# Redesigning an Antibody Fv Against a DUF3168 Domain-Containing Protein

The target is a DUF3168 domain-containing protein; the sequence shown may be one domain of it.

Target sequence: MTLQRLKDLLLTITPSVFHYEPPDGQTGSYLVWAEDGESDAVHADGEKVECAITGTIDYFTTTENDPVVKQIETALDSYDGLAWYMNSIQNEKDTGYIHYEWIFEIDGAEEGEDDG

Starting antibody Fv, VH then VL, with residues numbered sequentially along each chain: VH: QVQLQQPGADLVRPGVSVKLSCKASGYTFTNYRMNWVKQRPGQGLEWIGMIKPRLGTTRLSQKFKDKATLTVDKSSSTAYMQLSSPTSEDSAVYYCARGGRTPFSLQYWGQGTLVTVSA VL: DIVLTQSPASLTVSLGQRATISCRASKSVTVQDFTLLEWYQQKPGQPPKLLIYRASRLASGIPARFSGSGSRTDFTLTINPVEADDVATYYCQQNVPGLATFGGGTKLEIK

The predicted pose of the binder on its target:
């Protein structure tokens, strides 16, 4: 349940949390999270074992110096076994959104196995 | 079955801008960054830049900031790279390439477009 | 920009032997706990093919005789044992946030 724990953690910050993509017409600030898995292409059947889960977290806001950004980073720091870094911050002129992108990796598939 | 379709060749006159295409299929186009890579005959790979298709935001290498413009057409799932003021130095194969959701790896590549800038 | 220097520029090995290719970065390619270095194989007339990502992780469908190692600035691609299908040019790439760069390439031949 490693990804469910991440989702639940993000939901403590805001209710607008979406997997893979927001719904059409989404307004206001929102979070999108997605695992990279072994890419979108299906992979090796059988015996394949995930050693770590990587992915992205994207936060979109129109608020300058949005305090939620630090709240996201603080929440990620509280997830034992999750490493992250800020990959980009971009001001999207056409929408007025400021787009923050973090990369994450969750070690220890063993933790997810026990919750299973 | 991620596929990136590029025309095989394009003959270009010096100084006449050219727009190269990369049509994507087999995935949600707006969810993944698209990269462009140049390779001159017998030479190595050069990263040109990338575009995030959802909002069209780009990052270009310093060498290509005044040479290349990256755009997308979301309705046709097509990425474009325009070369301005082509010279013989722009004669090369140009690849589009897509990684996973993270920026780490370029797993999927087009077959490349050979651009030839005639004298 | 981070410059990646590959060595040697070319090498020739016998079938069944070990090939070792080096990639040195002008600055660390590690961001926090993430090592952002990839290896690609390219055969003539083909696009590059991902072999190794995150310095040491084998890409899907790549045989285990390919391996990557290294940290910070010094990285190695190892092919052991070398097979005839491995004749190609090999490139390292770094992805430190903002800008990617490739190494100059290493051409592998079999005698």
């Amino acid at each position: 349940m490693t990804l469910q724990r991440l989702k639940d953690l993000l939901l403590t910050i805001t209710p607008s949390v979406f997997h893979y993509e927001p719904p059409d017409g989404q307004t206001g600030s929102y979070l999108v999270w997605a695992e990279d898995g072994e890419s979108d292409a299906v992979h090796a059947d059988g015996e394949k074992v995930e050693c770590a889960i990587t992915g992205t977290i994207d936060y979109f806001t129109t608020t300058e110096n949005d305090p939620v950004v630090k709240q996201i980073e603080t929440a990620l720091d509280s997830y034992d076994g999750l490493a992250w870094y800020m990959n980009s911050i971009q001001n999207e002129k056409d929408t007025g959104y400021i787009h923050y992108e973090w990369i994450f990796e969750i070690d220890g598939a063993e933790e997810g196995e026990d919750d299973g | 079955q991620v596929q990136l379709q590029q025309p095989g060749a394009d003959l270009v006159r010096p100084g006449v801008s050219v727009k190269l295409s990369c049509k994507a299929s087999g995935y949600t186009f707006t969810n993944y960054r698209m990269n462009w890579v140049k390779q001159r005959p017998g030479q190595g790979l050069e990263w040109i830049g990338m575009i995030k298709p959802r909002l069209g935001t780009t990052r270009l290498s310093q060498k290509f900031k005044d040479k290349a413009t990256l755009t997308v057409d979301k309705s046709s799932s097509t990425a474009y790279m325009q070369l301005s003021s082509p010279t013989s130095e722009d004669s090369a194969v140009y690849y589009c390439a897509r990684g996973g959701r993270t920026p780490f790896s370029l797993q999927y590549w087009g077959q490349g477009t050979l651009v030839t800038v005639s004298a | 920009d981070i410059v990646l220097t590959q060595s040697p520029a070319s090498l020739t090995v016998s079938l069944g032997q070990r090939a070792t290719i080096s990639c040195r970065a002008s600055k660390s390619v590690t961001v926090q706990d993430f090592t952002l270095l990839e290896w690609y194989q390219q055969k003539p007339g083909q696009p590059p093919k991902l072999l190794i990502y995150r310095a040491s992780r084998l890409a899907s469908g790549i045989p285990a005789r390919f391996s990557g190692s290294g940290s910070r600035t010094d990285f190695t691609l190892t092919i052991n044992p070398v097979e005839a299908d491995d004749v190609a040019t090999y490139y390292c790439q770094q992805n430190v946030p903002g800008l990617a760069t490739f190494g100059g390439g290493t051409k592998l031949e079999i005698k």

Both the structures and the effects on binding are computed, not measured: each verdict reflects how a structure prediction model rates the interface.

## 1. VH Leu55Ser and VH Pro103Ser

This variant shortens Leu55 in CDR-H2 and replaces Pro103 in CDR-H3, both with serine. It scores below the starting design, which stays the running best. Leu55 rests against target Glu92 and Thr95, and Pro103 against target Ile103. Ser55 only grazes Glu92 and Asp94, while Ser103 has no lasting contact. The pose also moves, and VH Phe104 loses its packing against target Thr54 and Tyr85. A likely reason is that serine is too small and polar to replace either nonpolar side chain.

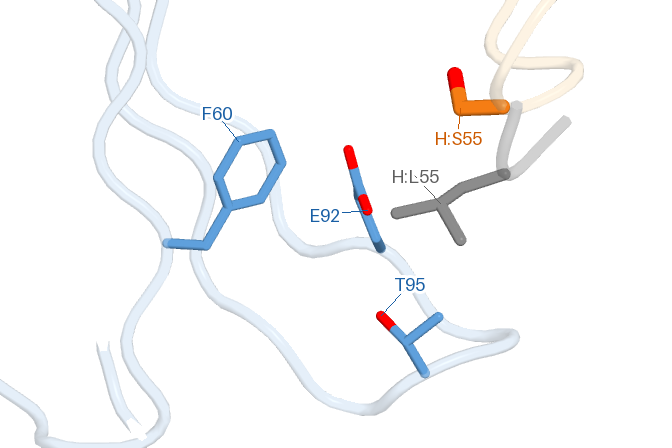
Close-up of VH Leu55Ser, with the old side chain gray, the new one orange, and target residues Phe60, Glu92 and Thr95 blue. Throughout, dashed lines are the polar contacts of just the one model drawn; the discussion ignores those that don't recur across predictions.

## 2. VH Lys52His and VH Arg98Tyr

Here Lys52 in CDR-H2 becomes histidine and Arg98 in CDR-H3 becomes tyrosine. The calculation disfavors the pair, so neither substitution is kept. In the running best, Lys52 hydrogen-bonds to target Ser88 and forms a salt bridge with target Glu101; His52 keeps neither. Position 98 has no lasting contact before or after. The loss probably reflects chemistry at position 52, since histidine is mostly neutral and a poor substitute for lysine's charge beside an acid. The pose shifts too, so the two effects cannot be cleanly separated.

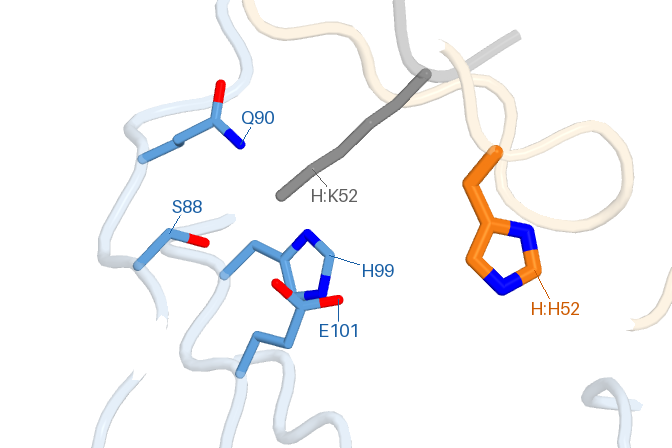
Close-up of VH Lys52His, with target residues Ser88, Gln90, His99 and Glu101.

## 3. VH Leu55His and VH Arg101Tyr

This variant puts histidine at position 55 and tyrosine at position 101 in CDR-H3. It ranks lower than the running best, which is unchanged. Leu55 again gives up its place against target Glu92 and Thr95. Arg101 packs against target Tyr20 and Ala34, pairs with Asp40, and uses its backbone to hydrogen-bond Asp36. The variant's pose is too uncertain to show what replaces these contacts. Histidine's polarity may suit position 55 poorly, but the share owed to Tyr101 remains open.

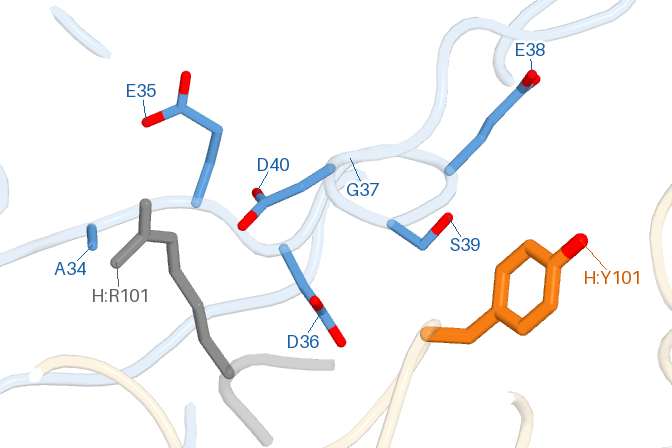
Close-up of VH Arg101Tyr, with the variant laid onto the earlier design's pose, near target residues Ala34, Asp36, Glu38 and Asp40.

## 4. VL Phe34Leu and VL Leu36Phe

Two CDR-L1 residues effectively trade identities: Phe34 becomes leucine and Leu36 becomes phenylalanine. This variant is predicted to diminish binding by a large margin and is set aside. Phe34 lies against target Ala83, Trp84, Tyr85, Phe104 and Glu105, while Leu36 touches Tyr85. The new arrangement has no reliably predicted pose, so its contacts cannot be compared. One inference is that leucine cannot supply the aromatic surface that Phe34 offers this broad patch, though the change at 36 may contribute.

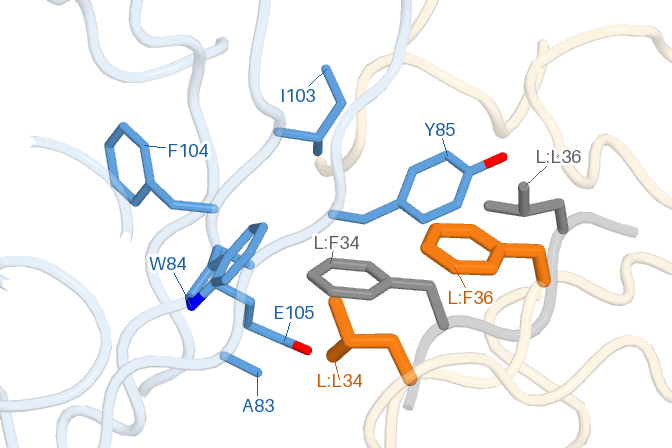
Close-up of VL Phe34Leu and Leu36Phe, with target residues Ala83, Trp84, Tyr85, Ile103, Phe104 and Glu105.

## 5. VH Asn31Arg and VH Arg101Ser

Asn31 in CDR-H1 becomes arginine, and Arg101 in CDR-H3 becomes serine. The calculation favors this variant, and both substitutions carry forward in a new running best. Asn31 makes only slight contact with target Tyr20 and Glu21. Arg31 packs against Tyr20 and Glu35, forms a salt bridge with Glu35, and hydrogen-bonds to the backbone of Gly37. Ser101 gives up the old arginine contacts but makes a backbone hydrogen bond to Thr54. The pose shifts, and VH Lys52 now pairs with target Asp58. Added positive charge near acidic residues plausibly helps, although the pair is not separated.

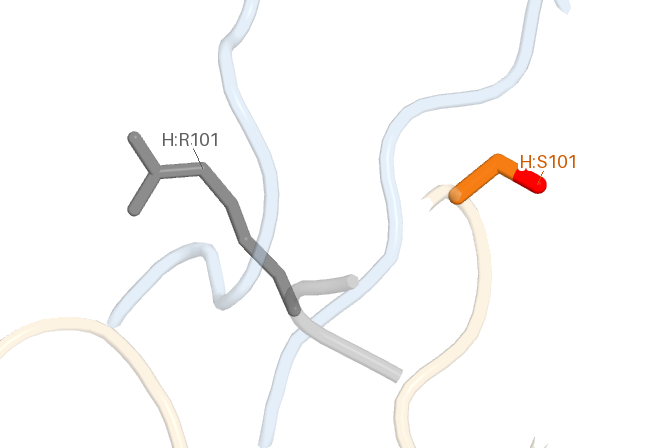
Close-up of VH Arg101Ser, with the old binder laid onto the new pose; no target residue is close enough to be drawn.

## 6. VH Leu55Met and VL Leu36Tyr

This variant places methionine at VH position 55 and tyrosine at VL position 36. It scores far below the running best, which stands. Leu55 now packs against target Glu21 and Asp58; Met55 rests on Phe60 instead. Tyr36 keeps its contact with target Tyr85 and adds both packing and a hydrogen bond with Glu105. Elsewhere, VL Phe34 loses Trp84 and VL Gln32 loses Tyr85. These modest losses do not account for so large a drop, particularly beside the new hydrogen bond.

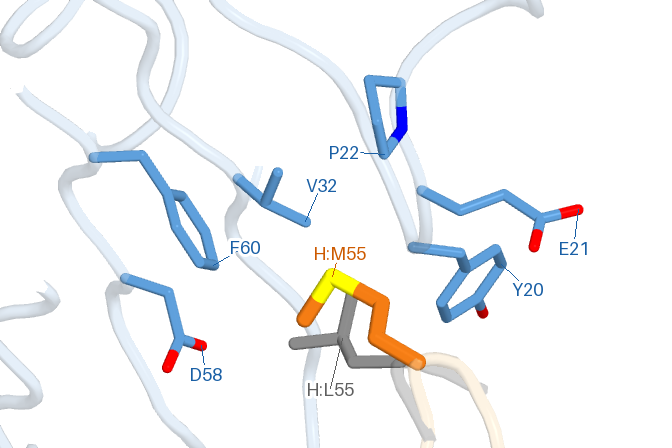
Close-up of VH Leu55Met, with target residues Tyr20, Glu21, Pro22, Val32, Asp58 and Phe60.

## 7. VH Arg59Lys and VH Pro103Lys

Lysine replaces both Arg59 in CDR-H2 and Pro103 in CDR-H3. Binding is predicted to weaken greatly, and the running best is retained. Arg59 hydrogen-bonds to the backbone of target Asn87 and packs against Gln90, while Pro103 sits against Ile103. No dependable pose emerges for the variant, so the fate of these contacts is unknown. At position 103, a charged side chain is probably a poor partner for nonpolar Ile103; the milder Arg59Lys change cannot be judged separately.

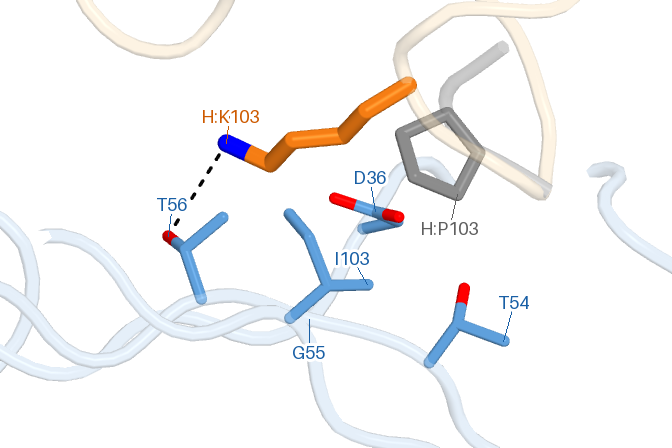
Close-up of VH Pro103Lys, with target residues Asp36, Thr54, Gly55, Thr56 and Ile103.

## 8. VH Tyr32His and VL Gln32Arg

Position 32 changes in both chains: tyrosine to histidine in CDR-H1, and glutamine to arginine in CDR-L1. This variant ranks far higher and becomes the running best, with both substitutions retained. His32 keeps its packing against target Gly37 but loses Tyr32's hydrogen bonds to Glu38. VL Gln32 only packs against target Tyr85; Arg32 keeps that contact, adds Trp84, hydrogen-bonds to Trp84's backbone, and forms a salt bridge with Asp77. VH Arg98 also gains a salt bridge with Glu38. The new charge pairing with Asp77 is a plausible contributor, but the variant does not isolate it.

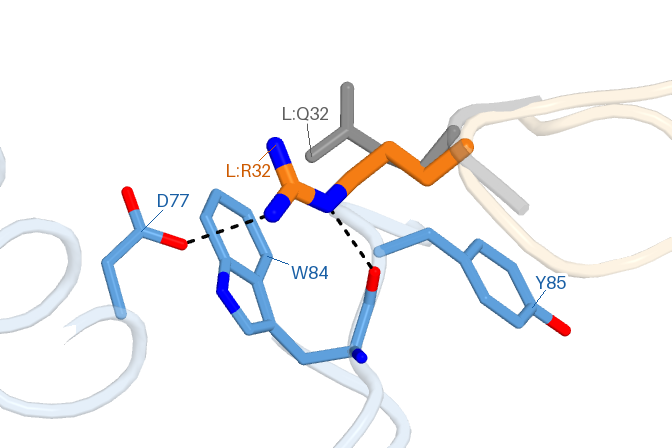
Close-up of VL Gln32Arg, with target residues Asp77, Trp84 and Tyr85.

## 9. VH Thr102His and VL Pro97Asp

Thr102 in CDR-H3 becomes histidine, and Pro97 in CDR-L3 becomes aspartate. The variant scores above the running best and takes its place, carrying both changes. Thr102 has no lasting target contact, whereas His102 hydrogen-bonds to target Tyr85. Position 97 touches the target only lightly in either form. Nearby, VH Arg59 gains a hydrogen bond to Gln90, and VL Gly98 pairs backbone to backbone with Asn87. The polar contact from His102 may help; the contacts offer little direct support for Asp97.

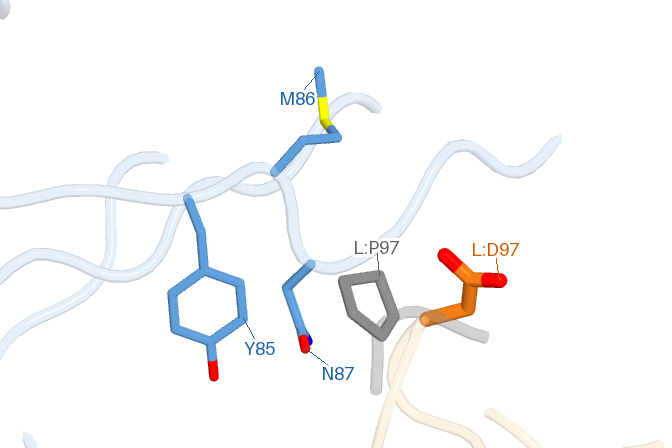
Close-up of VL Pro97Asp, with target residues Tyr85, Met86 and Asn87.

## 10. VH Arg31Lys and VL Phe34Asn

This variant exchanges Arg31 for lysine and Phe34 for asparagine. It is disfavored by the calculation, leaving the running best in place. Lys31 reproduces Arg31's present contacts, a hydrogen bond and packing with target Tyr20. Asn34 keeps only Tyr85 from a set that also includes Ala83, Trp84 and Glu105. The decline therefore more likely comes from position 34, where a small polar side chain replaces a large nonpolar ring.

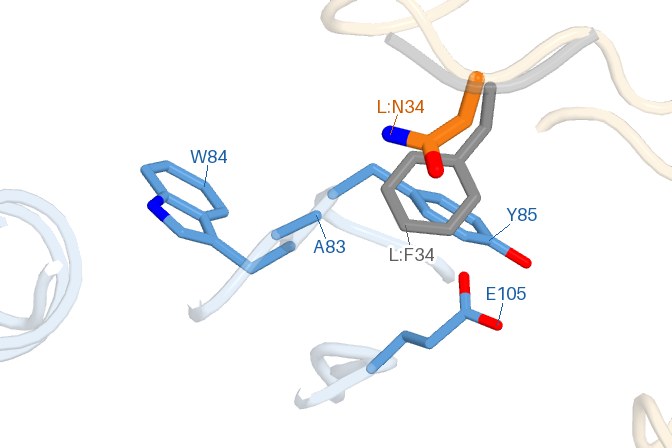
Close-up of VL Phe34Asn, with target residues Ala83, Trp84, Tyr85 and Glu105.

## 11. VH His102Ile and VL Val31Ser

Isoleucine replaces His102, and serine replaces Val31 in CDR-L1. The pair is predicted to diminish binding, so His102 and Val31 remain. Ile102 loses the hydrogen bond to target Tyr85 and makes only slight contact with Thr54 and Glu105. Ser31 still packs against Tyr85. Isoleucine's inability to hydrogen-bond through its side chain offers a plausible explanation, though a cost from Ser31 is not excluded.

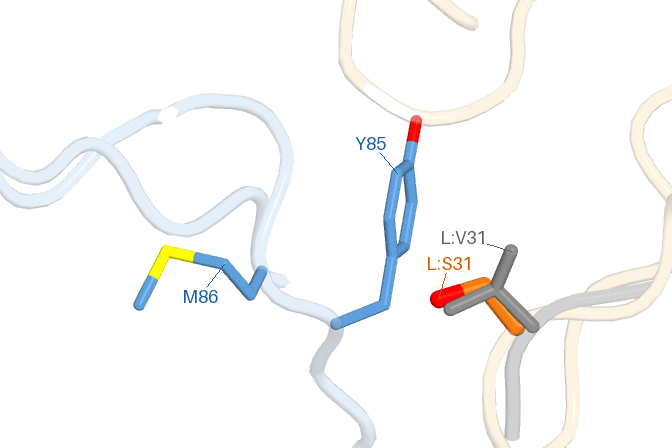
Close-up of VL Val31Ser, with target residues Tyr85 and Met86.

## 12. VH Tyr108Trp and VL Gly98Gln

Tyr108 in CDR-H3 becomes tryptophan, while Gly98 in CDR-L3 becomes glutamine. Against the running best this variant ranks lower, and it is not adopted. Trp108 keeps the hydrogen bond to target Glu38 but loses packing there. Gln98 preserves the backbone pairing with Asn87 and adds side-chain packing. VH Ser101 even gains a hydrogen bond to Asp40. The contacts do not clearly explain the result.

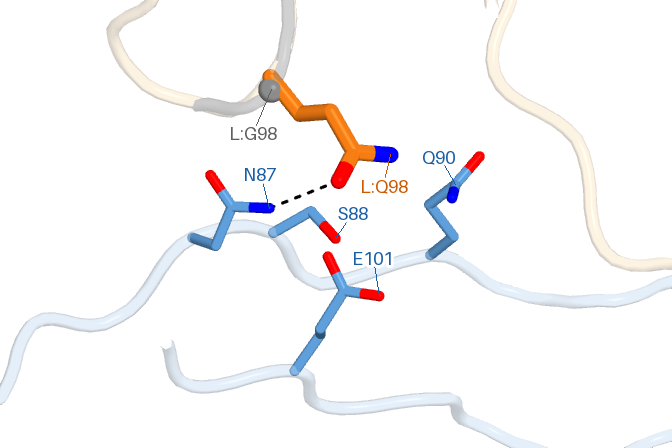
Close-up of VL Gly98Gln, with target residues Asn87, Ser88, Gln90 and Glu101.

## 13. VH Arg54Ile and VL Asp97Thr

In this variant, Arg54 in CDR-H2 becomes isoleucine and Asp97 becomes threonine. It falls far below the running best in the calculation, and both original residues stay. Arg54 forms salt bridges with target Asp36 and Asp58, hydrogen-bonds to Tyr20's backbone, and packs against Tyr20 and Ala34. Ile54 retains only packing, against Tyr20 and Glu21. Thr97 touches the same residues as Asp97, just as lightly. Losing a positive charge between two acids is the likelier cause.

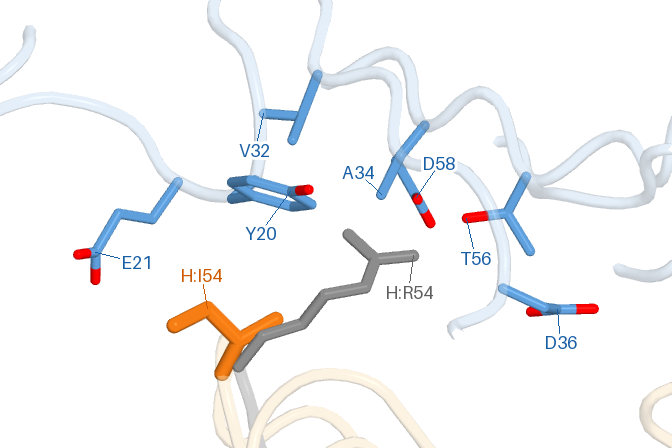
Close-up of VH Arg54Ile, with target residues Tyr20, Glu21, Val32, Ala34, Asp36, Thr56 and Asp58.

## 14. VH Lys52Arg and VL Asn95Thr

Arginine takes the place of Lys52, and threonine that of Asn95 in CDR-L3. The calculation rates this variant about level with the running best, which is kept. Arg52 maintains both salt bridges, to target Asp58 and Glu101. Thr95 still touches Asn87 lightly but no longer reaches Tyr85. The near-tie fits the conserved positive charge at position 52, even though VH Arg54 loses its salt bridge with Asp58.

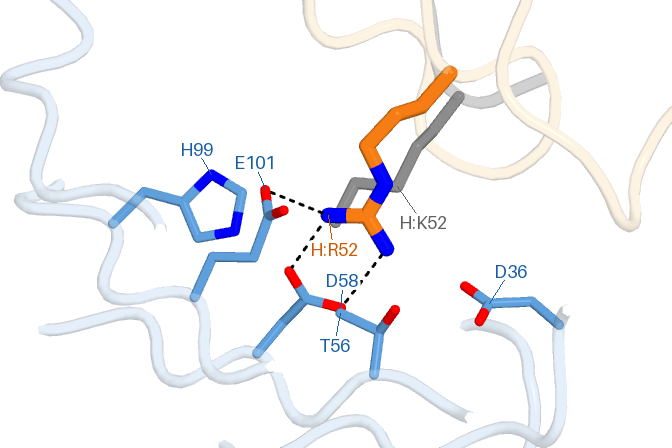
Close-up of VH Lys52Arg, with target residues Asp36, Thr56, Asp58, His99 and Glu101.

## 15. VH Thr57Lys and VH Arg98Lys

Lysine enters at Thr57 in CDR-H2 and at Arg98 in CDR-H3. The variant scores below the running best and is dropped. Lys57 keeps packing against target Phe60 and gains a salt bridge with Glu92, but loses His99. Lys98 fails to hold Arg98's salt bridge with Glu38, and VH Arg54 loses its pairing with Asp36. These lost charge pairs may outweigh the new one, though the substitutions are not tested apart.

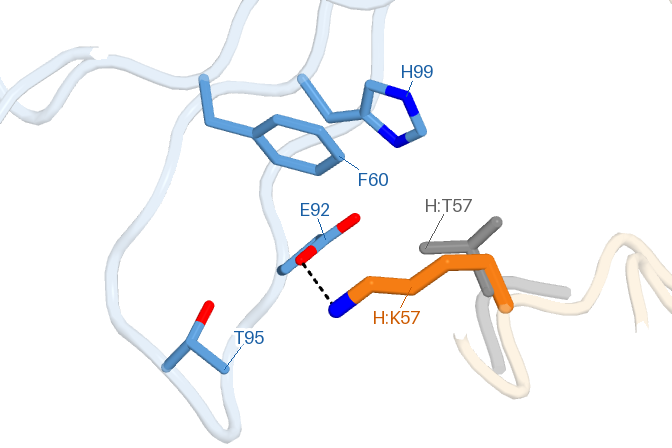
Close-up of VH Thr57Lys, with target residues Phe60, Glu92, Thr95 and His99.

## 16. VH Gly100Ala and VL Phe34Tyr

Gly100 in CDR-H3 becomes alanine, and Phe34 becomes tyrosine. Predicted binding drops, so the running best is unchanged. Ala100 loses the backbone pairing with target Glu38. Tyr34 gains a hydrogen bond to Glu105 and keeps Ala83 and Tyr85, but gives up Trp84. VH Arg33 and Arg54 also lose their salt bridges with Asp36. The new hydrogen bond evidently does not offset the combined changes, whose separate costs are unknown.

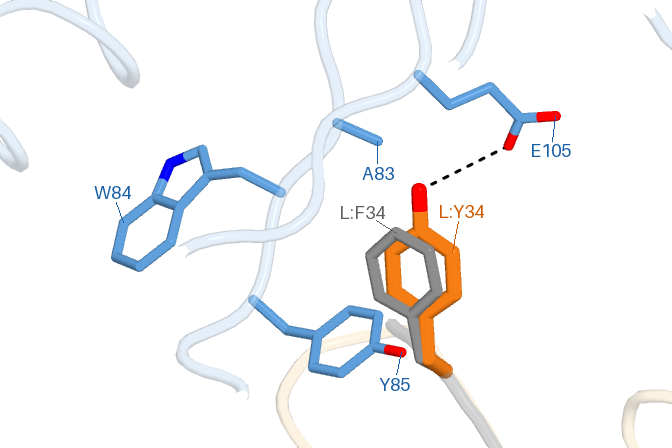
Close-up of VL Phe34Tyr, with target residues Ala83, Trp84, Tyr85 and Glu105.

## What this target wants from a binder

The overall best is the variant from section 9, predicted to bind far better than the starting design: VH: QVQLQQPGADLVRPGVSVKLSCKASGYTFTRHRMNWVKQRPGQGLEWIGMIKPRLGTTRLSQKFKDKATLTVDKSSSTAYMQLSSPTSEDSAVYYCARGGSHPFSLQYWGQGTLVTVSA VL: DIVLTQSPASLTVSLGQRATISCRASKSVTVRDFTLLEWYQQKPGQPPKLLIYRASRLASGIPARFSGSGSRTDFTLTINPVEADDVATYYCQQNVDGLATFGGGTKLEIK

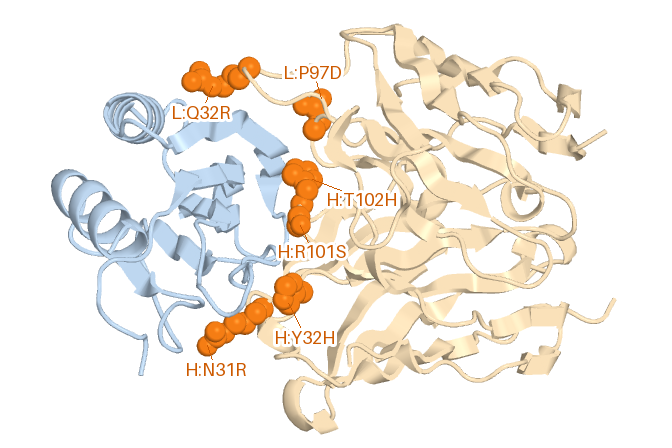
The whole final complex, with the target pale blue, the binder pale orange, and side chains that differ from the start shown as orange spheres.

The predictions favor positive charge facing the target's many acids. In VH, Arg33, Lys52 and Arg54 answer Asp36, Asp58 and Glu101, while Arg98 pairs with Glu38. Position 52 appears to accept lysine or arginine, but histidine belongs to a weaker variant. Arginine looks preferable at 54 and 98. In VL, Arg32 reaches Asp77, and Arg54 and Arg57 pair with Glu105.

Around target Ala83, Trp84 and Tyr85, VL position 34 favors phenylalanine: leucine, asparagine and tyrosine all occur in weaker variants. Leucine is the best-supported choice at VL 36 and VH 55, and proline at VH 103, where serine and lysine both accompany losses. VH His102 adds a useful polar contact with Tyr85. Glycine at VH 100 and VL 98 is also best left alone.

The advice, then, is to avoid removing positive charge beside the acids, or placing small or polar side chains where nonpolar ones pack. An added contact is no guarantee of a better score. Because every variant changes two residues, these position-by-position lessons remain inferences.